Interviewer: We start with a nanobody against an AprI/Inh family metalloprotease inhibitor from the Pseudomonas chlororaphis group, with each chain numbered sequentially.

Target: MTPHTLSCKTATWLLATLTIFYGALTMASSLRLADPSELVGHWQLQQAADPANGCTLDLLQNAALGDGAECLSKWIGEAAVGWFPEPDGIAITGREGSKVIFFSRQKDGLYEARLKSDGLIVLQRAAN

Starting nanobody: QVQLVESGGGLVQAGGSLRLSCAASGATIDDFLMTWFRQAPGKEREFVAAVLWNGISITYLPSVKGRFTISRDNAKNTVYLQMSSLKPEDTAVYYCGGIDFSRVTPGGLATYWGQGTQVTVSS

Co-folded model of the target and the binder:
Amino acid sequence: MTPHTLSCKTATWLLATLTIFYGALTMASSLRLADPSELVGHWQLQQAADPANGCTLDLLQNAALGDGAECLSKWIGEAAVGWFPEPDGIAITGREGSKVIFFSRQKDGLYEARLKSDGLIVLQRAAN
Amino acid sequence: QVQLVESGGGLVQAGGSLRLSCAASGATIDDFLMTWFRQAPGKEREFVAAVLWNGISITYLPSVKGRFTISRDNAKNTVYLQMSSLKPEDTAVYYCGGIDFSRVTPGGLATYWGQGTQVTVSS
Repeated sequence: MTPHTLSCKTATWLLATLTIFYGALTMASSLRLADPSELVGHWQLQQAADPANGCTLDLLQNAALGDGAECLSKWIGEAAVGWFPEPDGIAITGREGSKVIFFSRQKDGLYEARLKSDGLIVLQRAAN
Repeated sequence: QVQLVESGGGLVQAGGSLRLSCAASGATIDDFLMTWFRQAPGKEREFVAAVLWNGISITYLPSVKGRFTISRDNAKNTVYLQMSSLKPEDTAVYYCGGIDFSRVTPGGLATYWGQGTQVTVSS
């Protein structure tokens, strides 16, 4: 952690973020953080630019990705191995736990993300 | 029974503009990802643009970004492609596509295509 990236921007950001955090705290009463058990299961991945060639993606109870991890890894250009819920979204993690892509919730069971190419991908809960 | 019907194609000089429309019937597009594809003679069908049901989440083919604008009006059950700064290489049959995210089956998502509208850009 370098002090010039954190101290300069975080100090100004902390004063602004205290104001924003206080305002976000009042708005946070409406934020959604999904329980992991609501997200575990089978999902469908689609690219908007290639809708015929989608994949399934399995979100496993142990926070690992199952089937479809390799497909997603190919699309994002780096390893996708795990997941966890975040407010209004699902984070996908790489081999060392860093977030590699974030799926933003659009409605229950329906999420979107952007590839570095600006390509749009959709993650949708699969039929039971 | 779902039908997508394109209109607004035609002949236009390079640098000109056209607005394509795609009217849907037989279903509302509220839960559809709406797309435009194009196919030039002797080439494979090429993705042009897509817009999610929220009307905001949009992606474009890089060669048309900044020149083309996709939009949708769910109340009119219609999607549009505004094309400007047209080039001869934009000459193609343009197809409207819809992917129905309300019906997920083991065989995948239902996908519908229009019959296409010809766009010809002359030098």

How does it sit?

Designer: All structures and rankings here come from predictions, not from measured affinities. The nanobody lies across the target's strands. Its CDR2 loop hydrogen-bonds to target Gln106, Glu112, Arg114 and Asp118, while CDR3 covers the area around target Gln46 and Gln124. Framework Phe37 and Phe47 rest against a target loop, and binder Asp31 and Lys65 form salt bridges with target Lys107 and Asp118, respectively.

Interviewer: The first swap in the nanobody is T59L. Thr59 touches target Leu120 and hydrogen-bonds to the backbone of target Asp118. What happens?

Designer: The ranking holds level, so the template, our best design so far, is unchanged. Leucine packs against target Gly119 and Leu120, perhaps offsetting the lost bond.

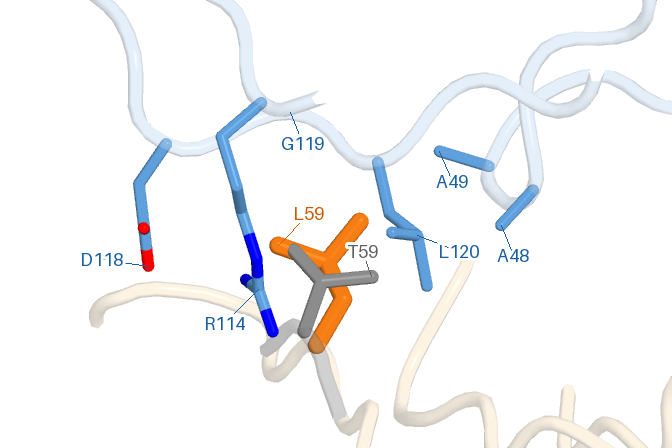
T59L, with the old side chain gray, the new one orange, and target Ala48, Ala49, Arg114, Asp118, Gly119 and Leu120 blue. Only one of the repeated predictions is pictured each time, with dashes for its possible hydrogen bonds; the text goes by what most predictions agree on, which may be fewer bonds.

Interviewer: In CDR3, Leu109 rests on target Gln46. What about L109F?

Designer: It ranks lower. Phenylalanine cannot be placed reliably, though a rigid ring may be a poor match for this polar patch.

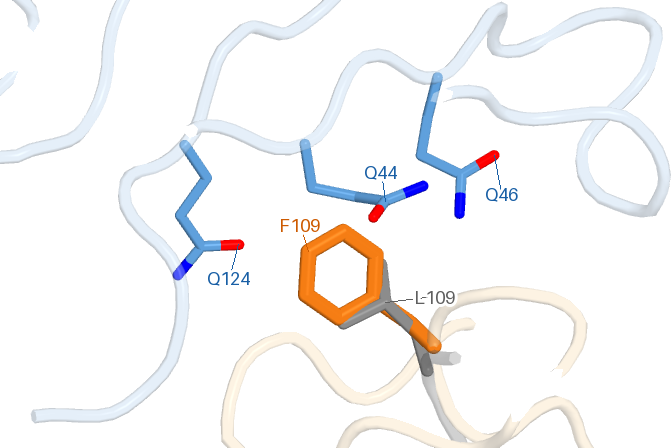
L109F beside target Gln44, Gln46 and Gln124.

Interviewer: And L109Q, at that same contact?

Designer: The modelled interface improves, making this the template. Glutamine still touches target Gln46 and adds a hydrogen bond to target Gln124, suggesting that an amide suits these polar neighbors. Binder Leu52 and Val104 also gain contacts.

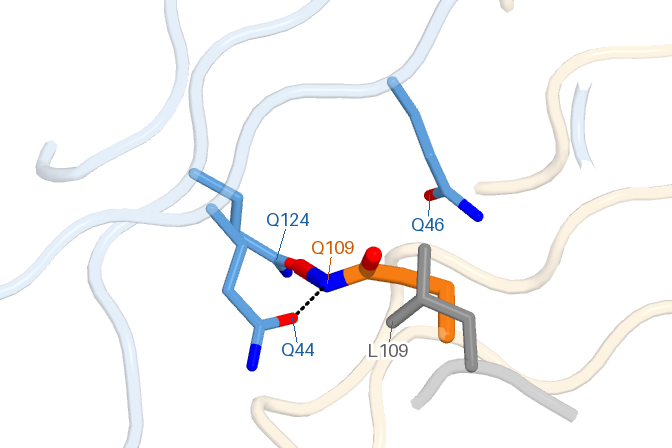
L109Q beside target Gln44, Gln46 and Gln124.

Interviewer: Next is L52Y/I99L/T105I. Leu52 in CDR2 touches target Gln106 and Glu112. In CDR3, Ile99 meets target Pro51, and Thr105 makes a backbone hydrogen bond to target Gln44.

Designer: This step is computed to be strongly unfavorable. None of the new residues has a dependable placement, and no single swap can be blamed.

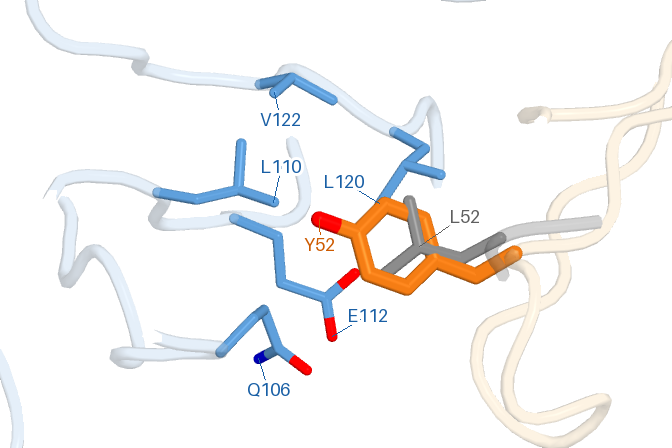
L52Y among target Gln106, Leu110, Glu112, Leu120 and Val122.

Interviewer: What about T105P alone, at the residue bonded to target Gln44?

Designer: It ranks higher and is kept. Proline lies against target Gln44, Gln124 and Ala126, and its backbone bonds to that of target Ala127, although binder Val104 loses some packing. The ring may hold CDR3 in a suitable shape.

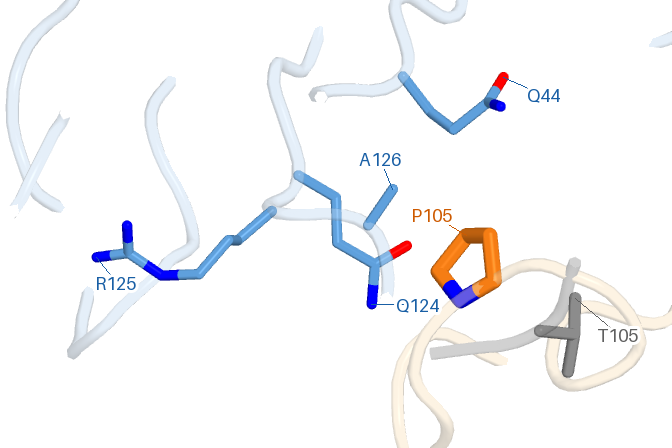
T105P with target Gln44, Gln124, Arg125 and Ala126.

Interviewer: Binder Leu52 now touches target Gln106, Glu112 and Leu120. How does L52F fare?

Designer: The modelled interface deteriorates sharply. Phenylalanine keeps those contacts and reaches target Val122, but binder Trp53 loses target Lys107, and binder Phe101 loses target Gln46. The extra bulk probably displaces its neighbors.

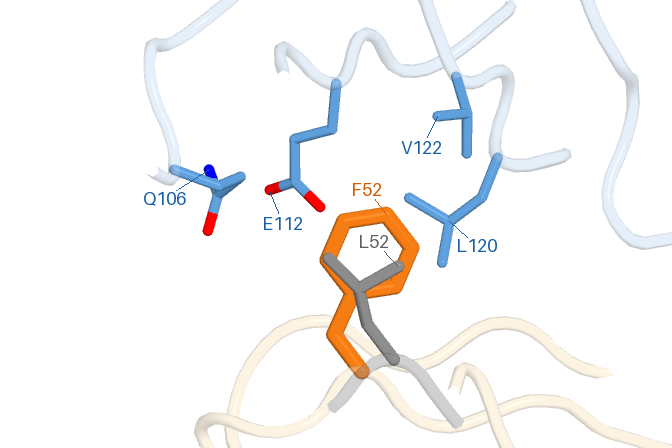
L52F among target Gln106, Glu112, Leu120 and Val122.

Interviewer: Ser57 in CDR2 hydrogen-bonds to target Glu112 and touches target Leu120. What does S57V do?

Designer: It ranks far lower, with no trustworthy pose. Valine's branched side chain cannot donate a hydrogen bond to the carboxylate, which is a plausible cause.

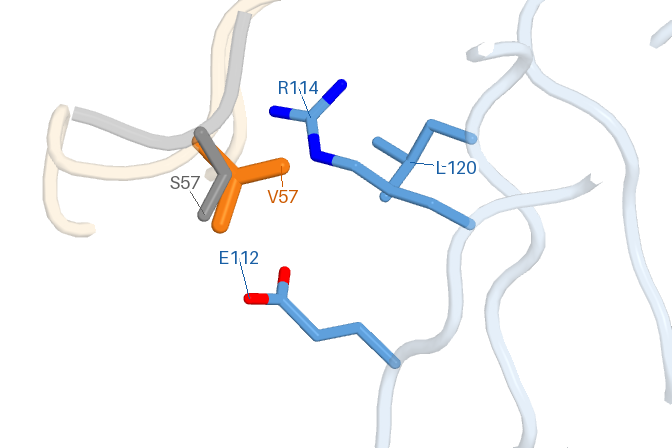
S57V near target Glu112, Arg114 and Leu120.

Interviewer: Then L33V/N54D/I58P. Leu33 in CDR1 touches target Ala48. In CDR2, Asn54 hydrogen-bonds to target Gln106, and Ile58's backbone to target Arg114.

Designer: The combination is computed to be unfavorable. Proline preserves the backbone bond, but valine only grazes the target and aspartate has no stable partner. Binder Phe37, Leu52 and Trp53 lose contacts too. Looser packing and the missing Asn54 bond may both contribute.

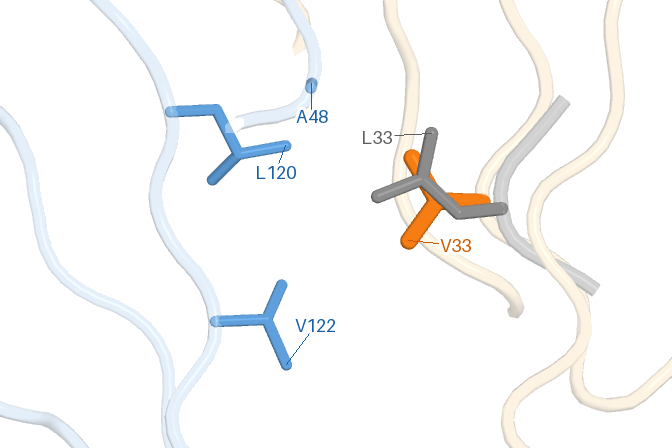
L33V with target Ala48, Leu120 and Val122.

Interviewer: Ala50 in CDR2 just brushes target Ala48. And with A50L?

Designer: The design ranks lower. The nanobody adopts a different pose, with leucine against target Glu86, so the original arrangement may lack room for a larger side chain.

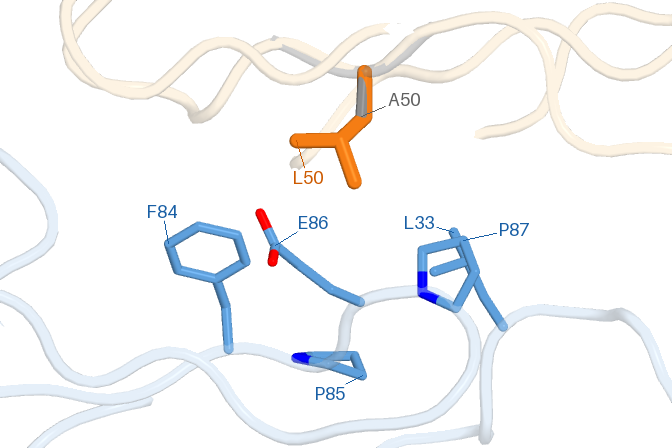
A50L, with the old binder laid onto the new pose, near target Leu33, Phe84, Pro85, Glu86 and Pro87.

Interviewer: Thr35 in CDR1 also skims target Ala48. What comes of T35A?

Designer: It is about neutral, and the template stays. Alanine makes no lasting contact, and binder Leu52 and Trp53 shed some packing. The threonine seems to contribute little.

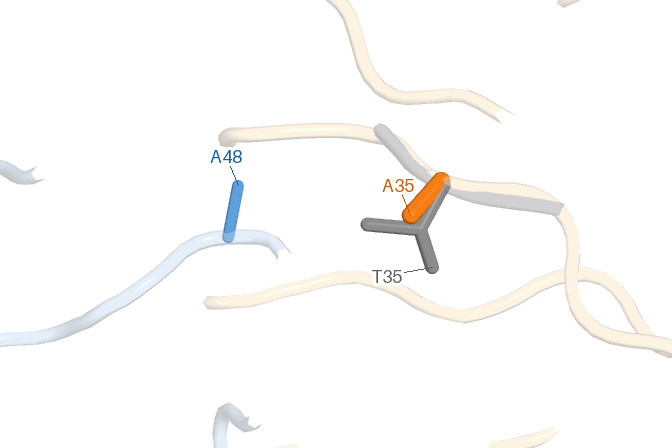
T35A near target Ala48.

Interviewer: Back in CDR3, Val104 lies against target Ala126 and Ala127. What about V104P?

Designer: That swap is computed to be favorable and joins the template. Proline touches the same residues, so the contacts don't explain the gain. Loop stiffening is one possibility.

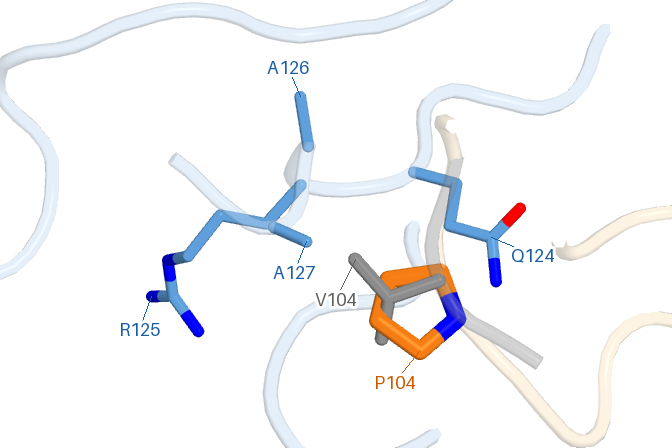
V104P alongside target Gln124, Arg125, Ala126 and Ala127.

Interviewer: Ala110 in CDR3 has no persistent target contact. Does A110E matter?

Designer: The ranking hardly moves, and the swap is not kept. Glutamate finds no steady partner either, which is probably why.

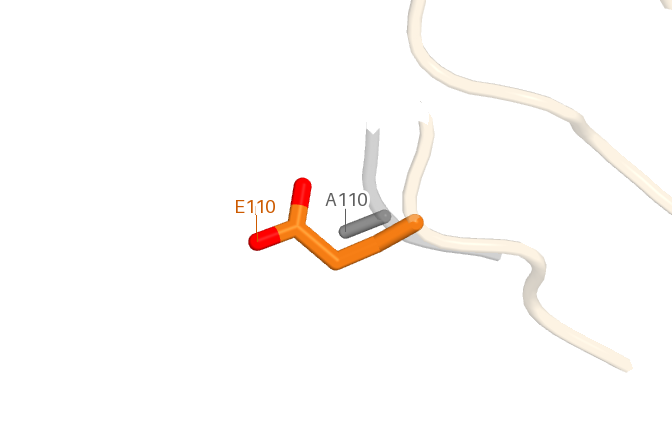
A110E, with no target residue close enough to draw.

Interviewer: Now L33V/T35I/S57N. Binder Leu33 touches target Ala48, binder Thr35 grazes it, and binder Ser57 bonds to target Glu112.

Designer: The modelled interface deteriorates. Asparagine retains that bond and touches target Leu120, while valine and isoleucine make only glancing contacts. Binder Trp53 gains interactions, but binder Phe47 leaves target Ala48, and binder Leu52 and Asn54 leave target Gln106. Shortening Leu33 is again a suspect, though its effect isn't isolated.

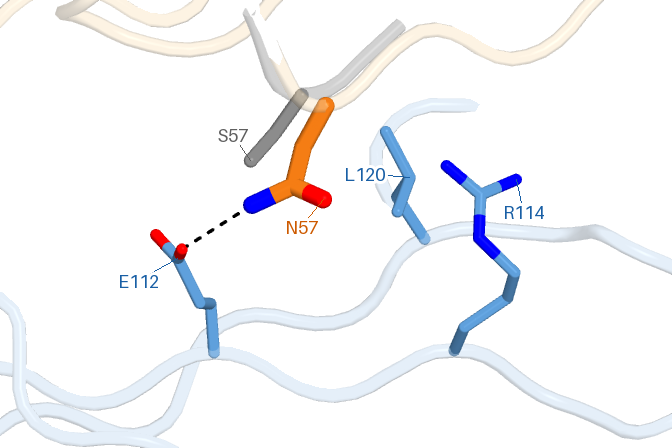
S57N near target Glu112, Arg114 and Leu120.

Interviewer: Phe101 in CDR3 spans target Gln46, Leu110, Val122 and Gln124, with a backbone bond to that last glutamine. What does F101L do?

Designer: It ranks much lower. Leucine keeps the backbone bond but packs only against target Leu110, and binder Arg103 loses its backbone bond to target Gln124. In this template, the broad ring appears to support the surrounding loop.

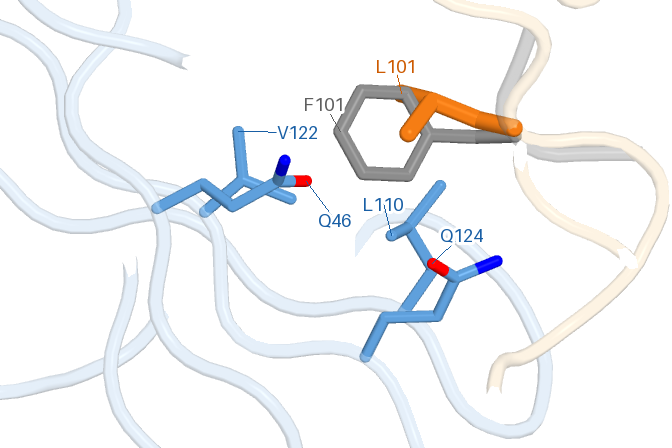
F101L among target Gln46, Leu110, Val122 and Gln124.

Interviewer: And W53H/F101L/P104V? Trp53 in CDR2 touches target Gln106, Lys107 and Leu110. Binder Phe101 sits as just described, and binder Pro104 meets target Ala126 and Ala127.

Designer: Together they rank higher and become the template. Histidine touches only target Gln106. Leucine packs against target Leu110 and Gln124, keeping its backbone bond, and valine reaches target Gln44, Gln124 and Ala126. Binder Asp100 gains a backbone bond to target Gln124, and binder Gln109 regains target Gln46, while binder Ile99 and Pro105 lose packing.

F101L alone was strongly unfavorable, so its effect depends on the accompanying swaps. Restoring valine may let CDR3 settle around leucine, but histidine's share cannot be separated.

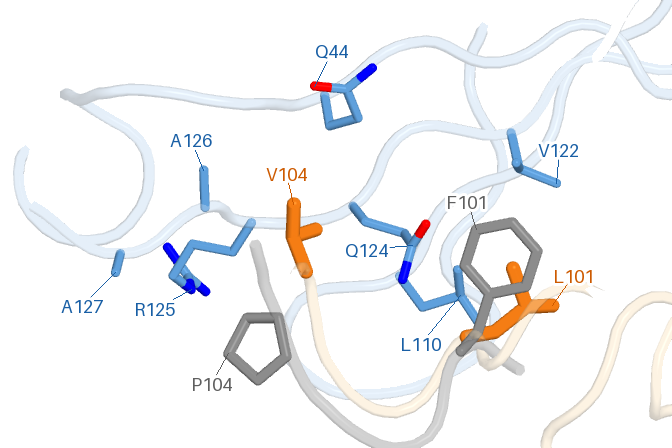
F101L/P104V with target Gln44, Leu110, Val122, Gln124, Arg125, Ala126 and Ala127.

Interviewer: Which design is best overall?

Designer: That one, which carries W53H/F101L/T105P/L109Q relative to the start. It ranks far higher than the starting nanobody, and its interface is confidently predicted.

Final nanobody: QVQLVESGGGLVQAGGSLRLSCAASGATIDDFLMTWFRQAPGKEREFVAAVLHNGISITYLPSVKGRFTISRDNAKNTVYLQMSSLKPEDTAVYYCGGIDLSRVPPGGQATYWGQGTQVTVSS

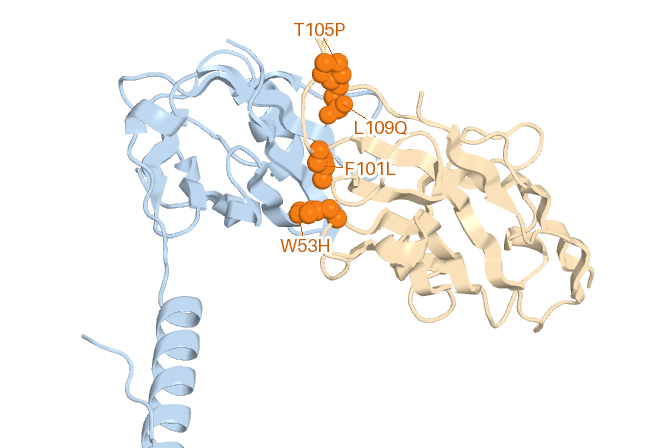
The final complex, with the target pale blue, the binder pale orange and side chains that differ from the start as orange spheres.

Interviewer: So what does this target want from a binder?

Designer: The predictions favor a CDR3 gathered around target Gln124, with backbone bonds from binder positions 100, 101 and 103, an amide at 109 and proline at 105. Binder positions 101 and 104 suit hydrophobic side chains, best judged in combination. In CDR2, the models favor Leu52 for packing, Asn54 bonding to target Gln106, and a small hydrogen-bond donor at 57 facing target Glu112. Hydrophobic binder Leu33, Phe37 and Phe47 cover the target loop from Ala48 to Pro51.

On the binder, the predictions argue against aromatic rings at 52 or 109, leucine at 50, valine at 57, and shrinking Phe101 on its own.